# Shaping a nanobody against a muconolactone isomerase domain

The target is a muconolactone isomerase domain-containing protein from the Bacteroidota/Chlorobiota group.

Target sequence: MVEFGLPAVFTEDFVRLIPRQRDFVNRLLAEGKIKSYSLAMDRSRVWVVFAATSEYEVMESIGQFPLVEYMTPNIMELAFHNAQDMVLQFSMN

Starting nanobody, numbered sequentially along the chain: QVQLQESGGGSVQAGGSLTLSCAASGYTLSKYLSGWFRQAPGKENEGVAAILGKKGITTYADSVKGRFTISRDNAKDTVYLRMNSLKPEDTAIYYCASSGLDYETLEPKYYWGQGTQVTVSS

A model of the two together, with the target as the first chain:
């Protein structure tokens, strides 16, 4: 899991990159490289659960984030991750 | 144009030390992931060490933990690999690499140096 600190003020340059960040993260979700991402209600933090074989793989993905220079990552290896399974084609939306 | 130039390779006896350098031009190393890969004869490329972002978060391959140290001089756009307690198994061509994203196309960008030979004799 990676916890990201976000800046207190979203500058114009930051906001301009949000669509590219969203598109990249959605690609990672579709490819199965990340399991989930969540934004805090106060927009101070994002949490991303990576499906990766090494810390290097996680760092490579983070380094490609359009917003990487505005984010402060903290990488934590999980002993386990339990989440509600996605039900294919029956109750997904 | 982005260029990565390695230096500091050579021959050393087992138990010895070497420090590799990688100088970047046309690229700000401190913003992105940069690091070292190696390729031994007849083997695939192996990631050795990497350093990420302004805070310099590091990771190492298990085979080099405790022996190798990656560091970066942001003023010179240079990344270093300090290799201690070298073993014959560390013999390889060492490549400096950096990765990022083309924000216009959302395609990964990878930059590689030419490689520097490290030879560790018994």
């Amino acid at each position: 899991m990676v916890e990201f600190g976000l800046p207190a003020v979203f500058t114009e340059d930051f906001v301009r990159l949000i669509p590219r960040q969203r598109d990249f993260v959605n690609r990672l979700l579709a490819e199965g490289k990340i399991k989930s991402y969540s934004l805090a209600m106060d927009r101070s933090r994002v949490w991303v659960v990576f499906a990766a074989t090494s810390e290097y793989e996680v760092m490579e993905s983070i380094g490609q984030f359009p917003l990487v220079e505005y984010m402060t990552p903290n990488i934590m290896e999980l002993a386990f991750h339990n989440a509600q399974d996605m039900v294919l084609q029956f109750s997904m939306n | 144009q982005v260029q990565l130039q390695e230096s500091g390779g050579g021959s050393v006896q087992a138990g010895g030390s070497l420090t590799l350098s990688c100088a970047a031009s046309g690229y700000t190393l401190s913003k992105y992931l940069s690091g070292w890969f190696r390729q031994a004869p007849g083997k695939e490329n192996e990631g050795v060490a990497a350093i990420l972002g302004k805070k310099g978060i590091t990771t190492y391959a298990d085979s080099v933990k405790g022996r190798f140290t990656i560091s970066r001089d942001n003023a010179k756009d240079t990344v270093y690999l300090r290799m201690n307690s070298l073993k014959p198994e560390d013999t390889a061509i060492y490549y400096c690499a950096s990765s990022g994203l083309d924000y216009e196309t959302l395609e990964p960008k990878y930059y590689w140096g030419q490689g520097t030979q490290v030879t560790v004799s018994s």

Every structure and outcome here is computed, and none has been confirmed by experiment.

## The binder's CDR2 and CDR3 loops

Q: The starting nanobody has no reliable modelled pose, so its T58, in CDR2, has no known partner. How would you rate T58K for predicted affinity: positive, negative or null?

A: Null, most likely. Adding a long, positively charged side chain leaves the pose unsettled, and the start remains the working design.

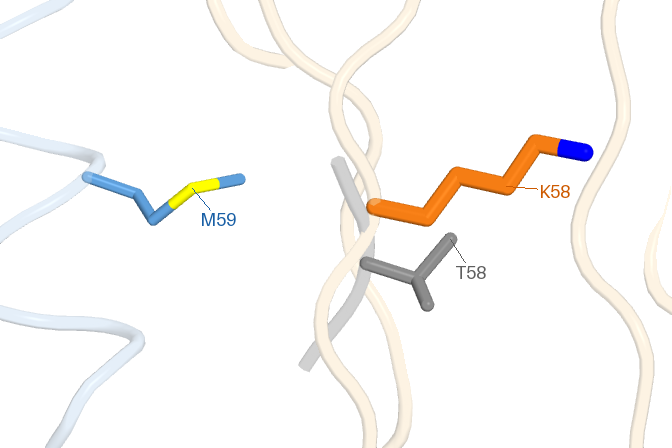
T58K near target M59, with the old side chain in gray, the new one in orange and target residues in blue. In every panel, a dashed line is a polar contact in that particular model; only those that persist from model to model count as bonds in the text.

Q: Binder P108, in CDR3, likewise has no assignable contacts. Would P108R tighten or loosen the grip on the target?

A: Loosen it, the prediction says, so the swap is dropped. There is still no dependable pose, and thus no contact to explain the loss.

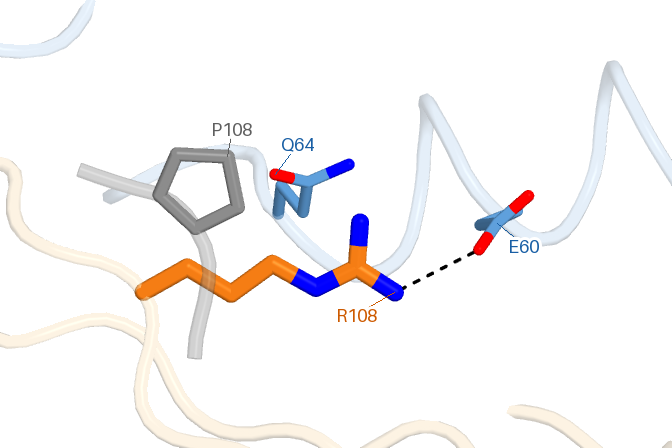
P108R with target E60 and Q64.

Q: Is P108G, at the same proline, deleterious to predicted binding?

A: Yes, deleterious, and the pose stays uncertain. Both a large and a tiny replacement fare worse, which suggests that proline's ring usefully restrains the loop. P108 stays.

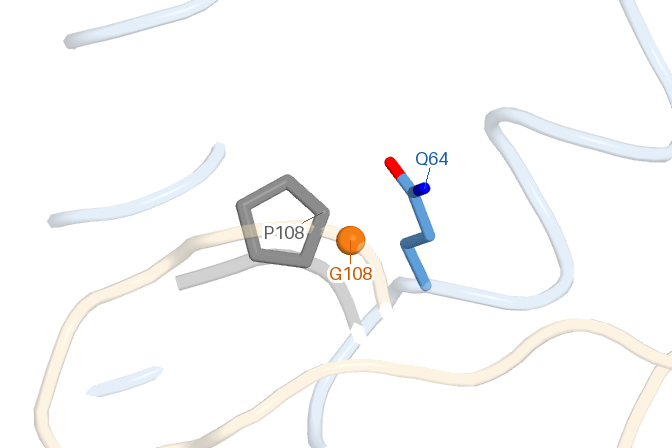
P108G with target Q64.

Q: Back at binder T58, still without a known partner, does T58I do anything to binding at all?

A: Not really; it is predicted to be neutral. Neither charge nor a hydrophobic branch here settles the pose, and threonine remains.

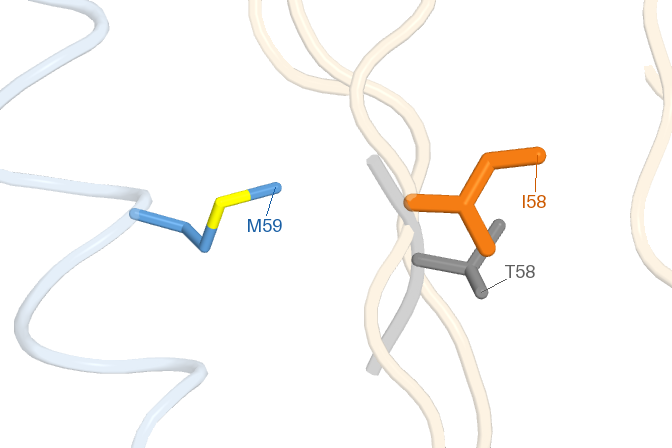
T58I with target M59.

Q: Binder Y103, in CDR3, also has no contacts we can trust. Is Y103R positive, negative or null for affinity?

A: Positive, most likely, and it enters the working design. The model now finds a credible pose, yet R103 makes no consistent contact with the target. Positive charge may suit this glutamate-rich site, but the contacts do not explain the gain.

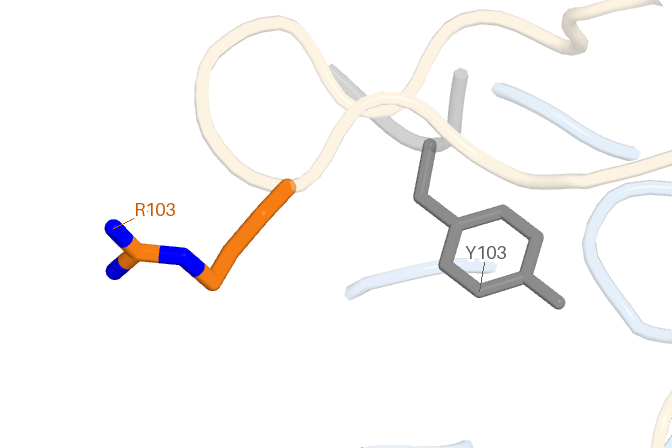
Y103R, with the old binder laid onto the new pose and no target residue close enough to draw.

## CDR1 and CDR2 against the target's E55–Q64 helix

Q: Binder L33, in CDR1, rests against target M59, E60 and G63. Would L33T make the hold tighter or looser?

A: Much looser, as modelled, and the pose becomes unreliable again. Threonine is shorter and more polar, and probably cannot cover this stretch of helix. The swap is discarded.

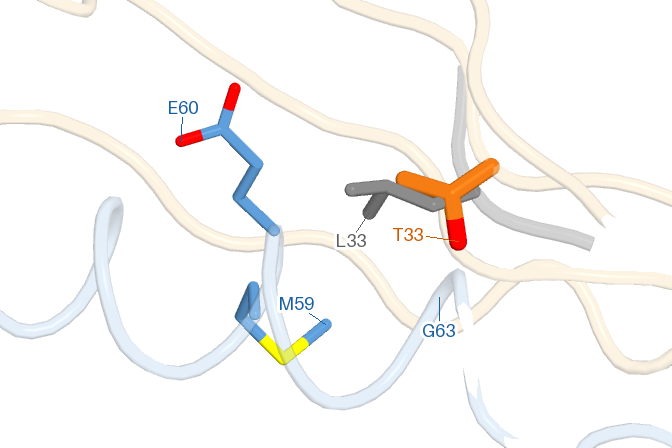
L33T with target M59, E60 and G63.

Q: Is L33F, replacing that same leucine on target M59, E60 and G63, deleterious to binding?

A: No; it is predicted to be advantageous and is carried forward. F33 keeps M59 and E60 and trades G63 for target Y56. Binder L52 gains target I62, while backbone hydrogen bonds from binder W36 to target Y56 and binder T105 to target R20 disappear. The broad ring's nonpolar packing seems to outweigh those bonds.

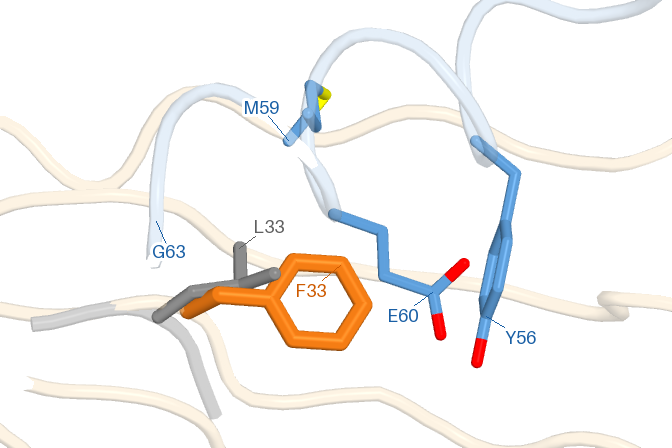
L33F with target Y56, M59, E60 and G63.

Q: Binder L52, in CDR2, lies against target M59 and I62. Does L52W affect binding at all?

A: Yes, it sharply weakens predicted binding, and no trustworthy pose survives. Tryptophan is probably too bulky for a space that leucine already fits. L52 stays.

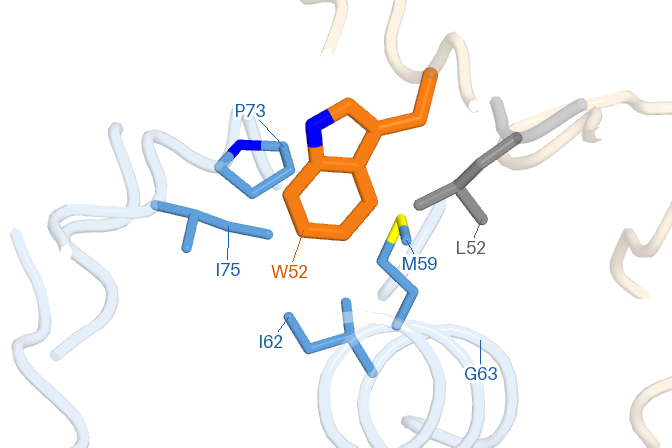
L52W with target M59, I62, G63, P73 and I75.

Q: Binder F33 sits on target Y56, M59 and E60. How would you rate F33Y for affinity?

A: Negative, most likely, so phenylalanine stays. Y33 forms a hydrogen bond to target Y56 and packs against M59, E60 and G63. The new bond may not repay the cost of partly burying a hydroxyl and shifting the ring.

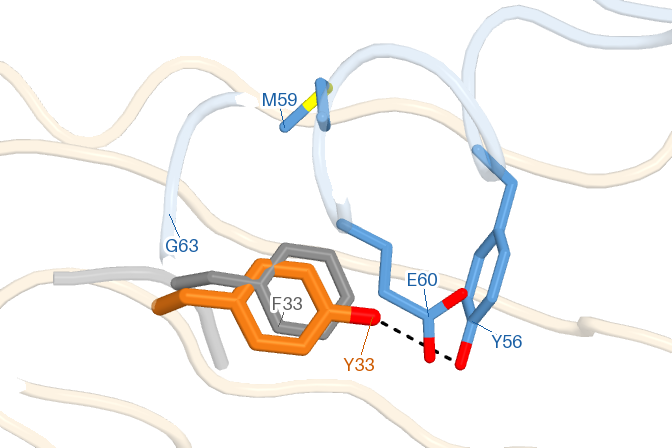
F33Y with target Y56, M59, E60 and G63.

## CDR3 around target R20, Q64 and P66

Q: Binder T105 only grazes target R20. Would T105Q tighten or loosen the grip?

A: Neither, likely. Q105 also just brushes R20, and binder L101 loses its contact with target P66 at no evident cost. Position 105 appears peripheral, and the working design is unchanged.

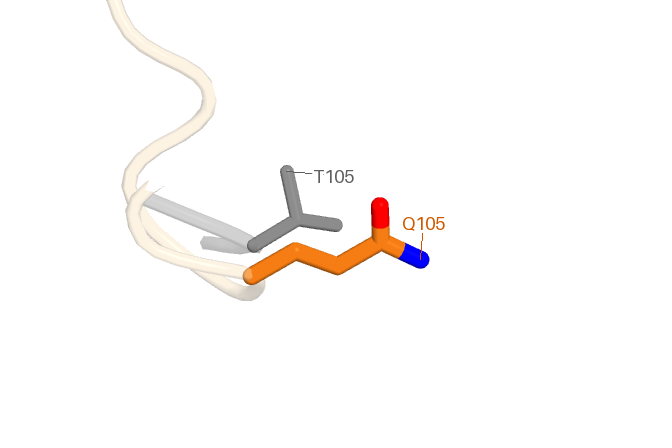
T105Q, with no target residue close enough to draw.

Q: Binder L101 touches target L17 and P66. Does L101Y harm binding?

A: No; the model favors it, and it joins the working design. Y101 lies against F65 and P66 in a target loop, where aromatic and proline rings plausibly suit another ring.

Other contacts shift too. Binder R103 forms a salt bridge with target D13, though it also nears the like charge of target R16. Binder S99 moves its hydrogen bond from the backbone of target G63 to that of E60, and binder L106 leaves target L17. The gain may partly reflect this resettling.

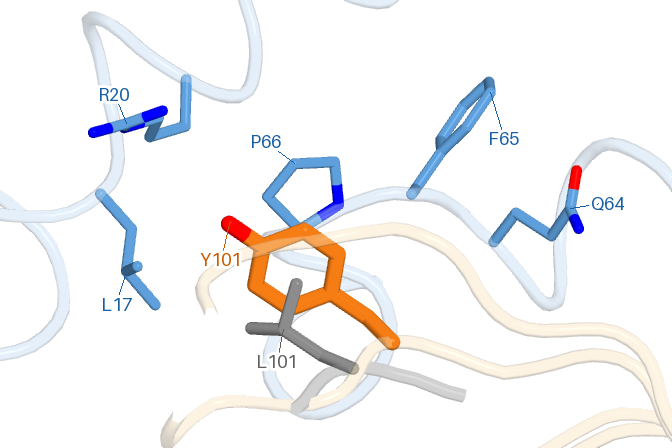
L101Y with target L17, R20, Q64, F65 and P66.

Q: Binder S99 hydrogen-bonds to the backbone of target E60 and touches Q64. Does S99A make any difference to binding?

A: Not really, by this prediction. A99 loses the bond but still meets Q64, so the hydroxyl seems dispensable. The working design keeps serine.

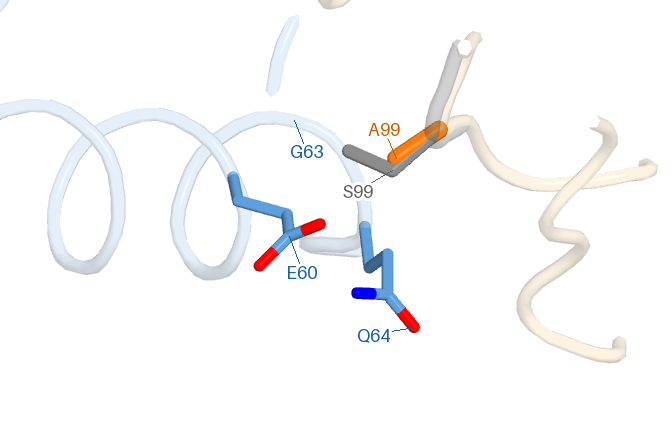
S99A with target E60, G63 and Q64.

Q: Binder L106 leans on target R20. Is L106Q positive, negative or null for affinity?

A: Null, most likely, and leucine remains. Q106 keeps the packing and adds a hydrogen bond to R20. Such a bond competes with water, which may be why it brings no net benefit.

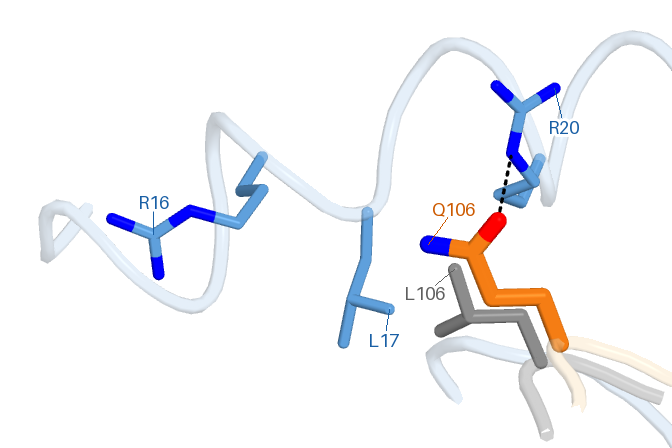
L106Q with target R16, L17 and R20.

Q: Binder G100 makes only glancing contact with target G63 and Q64. Would G100I tighten or loosen the hold?

A: Tighten it, in the model, and the swap is kept. I100 itself still hardly meets the target. Its neighbors gain instead: binder S99 packs on target E60 and hydrogen-bonds to Q64, and binder Y101 forms a backbone-to-backbone hydrogen bond with target G63. Replacing flexible glycine with a branched residue may steady the loop.

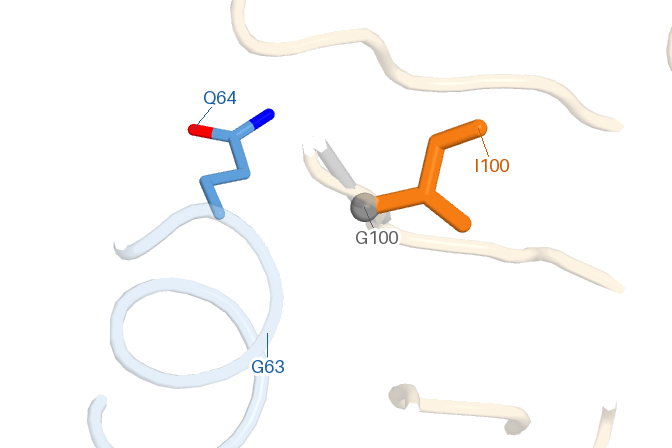
G100I with target G63 and Q64.

## The target helix and its adjoining loop

Q: Binder F33 still covers target Y56, M59 and E60. With Y101 and I100 in place, is the reversion F33L deleterious?

A: Yes, severely so in the prediction, and the pose is no longer reliable. Leucine supported a pose earlier, so its effect depends on the rest of the binder. The present arrangement appears to rely on the ring, which stays.

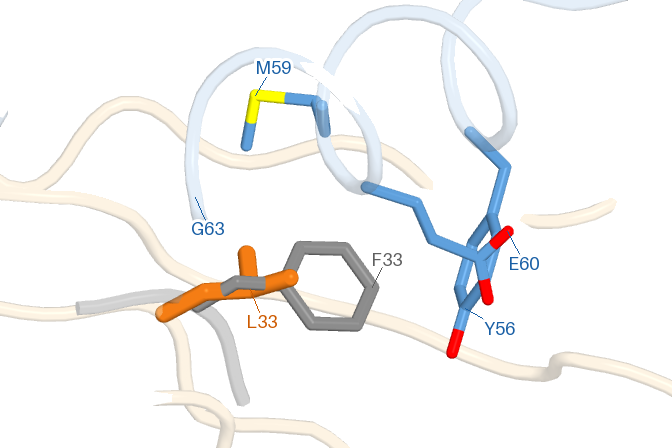
F33L with target Y56, M59, E60 and G63.

Q: Binder S99 now packs on target E60 and hydrogen-bonds to both its backbone and Q64. Does S99A do anything in this setting?

A: Not really; it is again computed to be neutral, and serine stays. A99 touches E60 and Q64 without either bond, and the backbone bond between binder Y101 and target G63 also goes. Those bonds are therefore unlikely to be the main reason G100I helped.

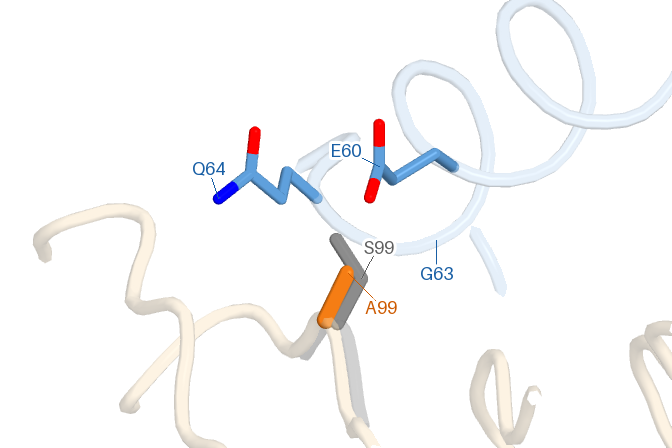
S99A with target E60, G63 and Q64.

Q: Binder Y101 rests on target F65 and P66 and has its backbone bond to G63. How would you rate Y101W for affinity?

A: Null, most likely. W101 preserves these contacts and also reaches target R20. Either aromatic seems to cover the patch adequately, and tyrosine is retained.

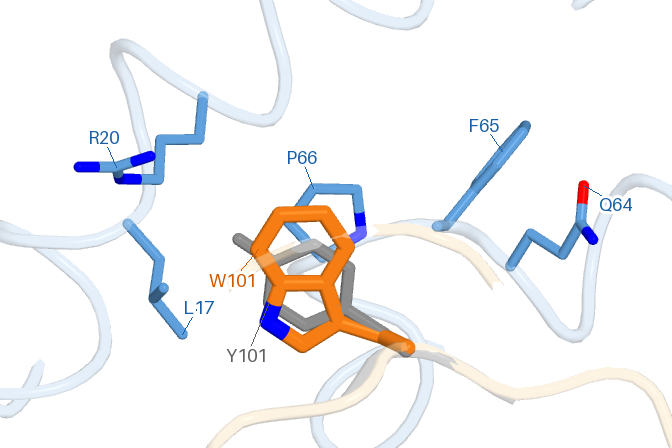
Y101W with target L17, R20, Q64, F65 and P66.

Q: Binder T59, in CDR2, hydrogen-bonds to target E55 and packs against target E55, Y56 and M59. Would T59M tighten or loosen the grip?

A: Loosen it, according to the model, so threonine stays. The methionine touches the same residues but loses the hydrogen bond. That hydroxyl may matter, although the longer side chain could also fit less well.

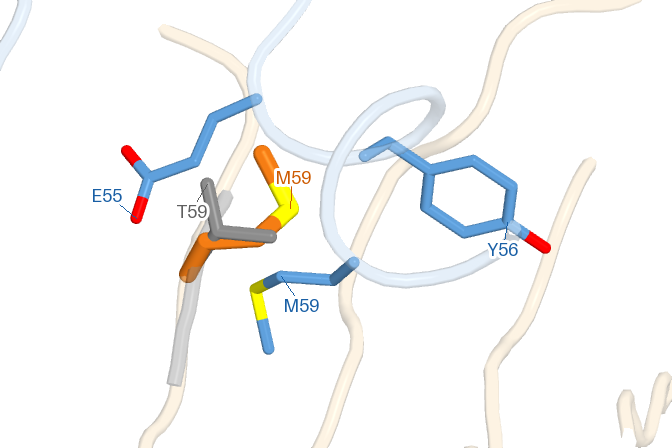
T59M with target E55, Y56 and M59.

## What the target wants from a binder

The best design carries L33F/G100I/L101Y/Y103R. It is predicted to bind far better than the start, with moderate confidence in the modelled interface.

Final sequence: QVQLQESGGGSVQAGGSLTLSCAASGYTLSKYFSGWFRQAPGKENEGVAAILGKKGITTYADSVKGRFTISRDNAKDTVYLRMNSLKPEDTAIYYCASSIYDRETLEPKYYWGQGTQVTVSS

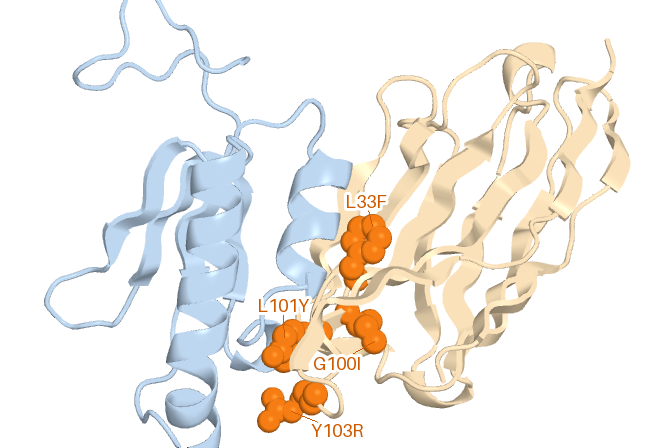
The final complex, with the target in pale blue, the binder in pale orange and side chains that differ from the start as orange spheres.

The predictions favor close, largely nonpolar packing on the target helix bearing Y56, M59, E60 and I62. On the binder, that means phenylalanine at 33 and leucine at 52, with threonine at 59 offering a hydrogen bond to target E55.

In CDR3, they favor tyrosine or tryptophan at 101 against target F65 and P66. Isoleucine at 100 and proline at 108 probably help shape the loop, and P108 also meets target F24 and Q64. Arginine is preferred to tyrosine at 103, where it ends up in salt bridges with target D13 and E69. Binder K31 also pairs with E69, though no round tests it.

The changes to avoid, by these predictions, are a smaller or hydroxyl-bearing residue at binder position 33, tryptophan's bulk at 52, methionine at 59 and loss of the proline at 108. Positions 99, 105 and 106 tolerate the swaps tried, and an added hydrogen bond is not in itself a reason to expect tighter binding.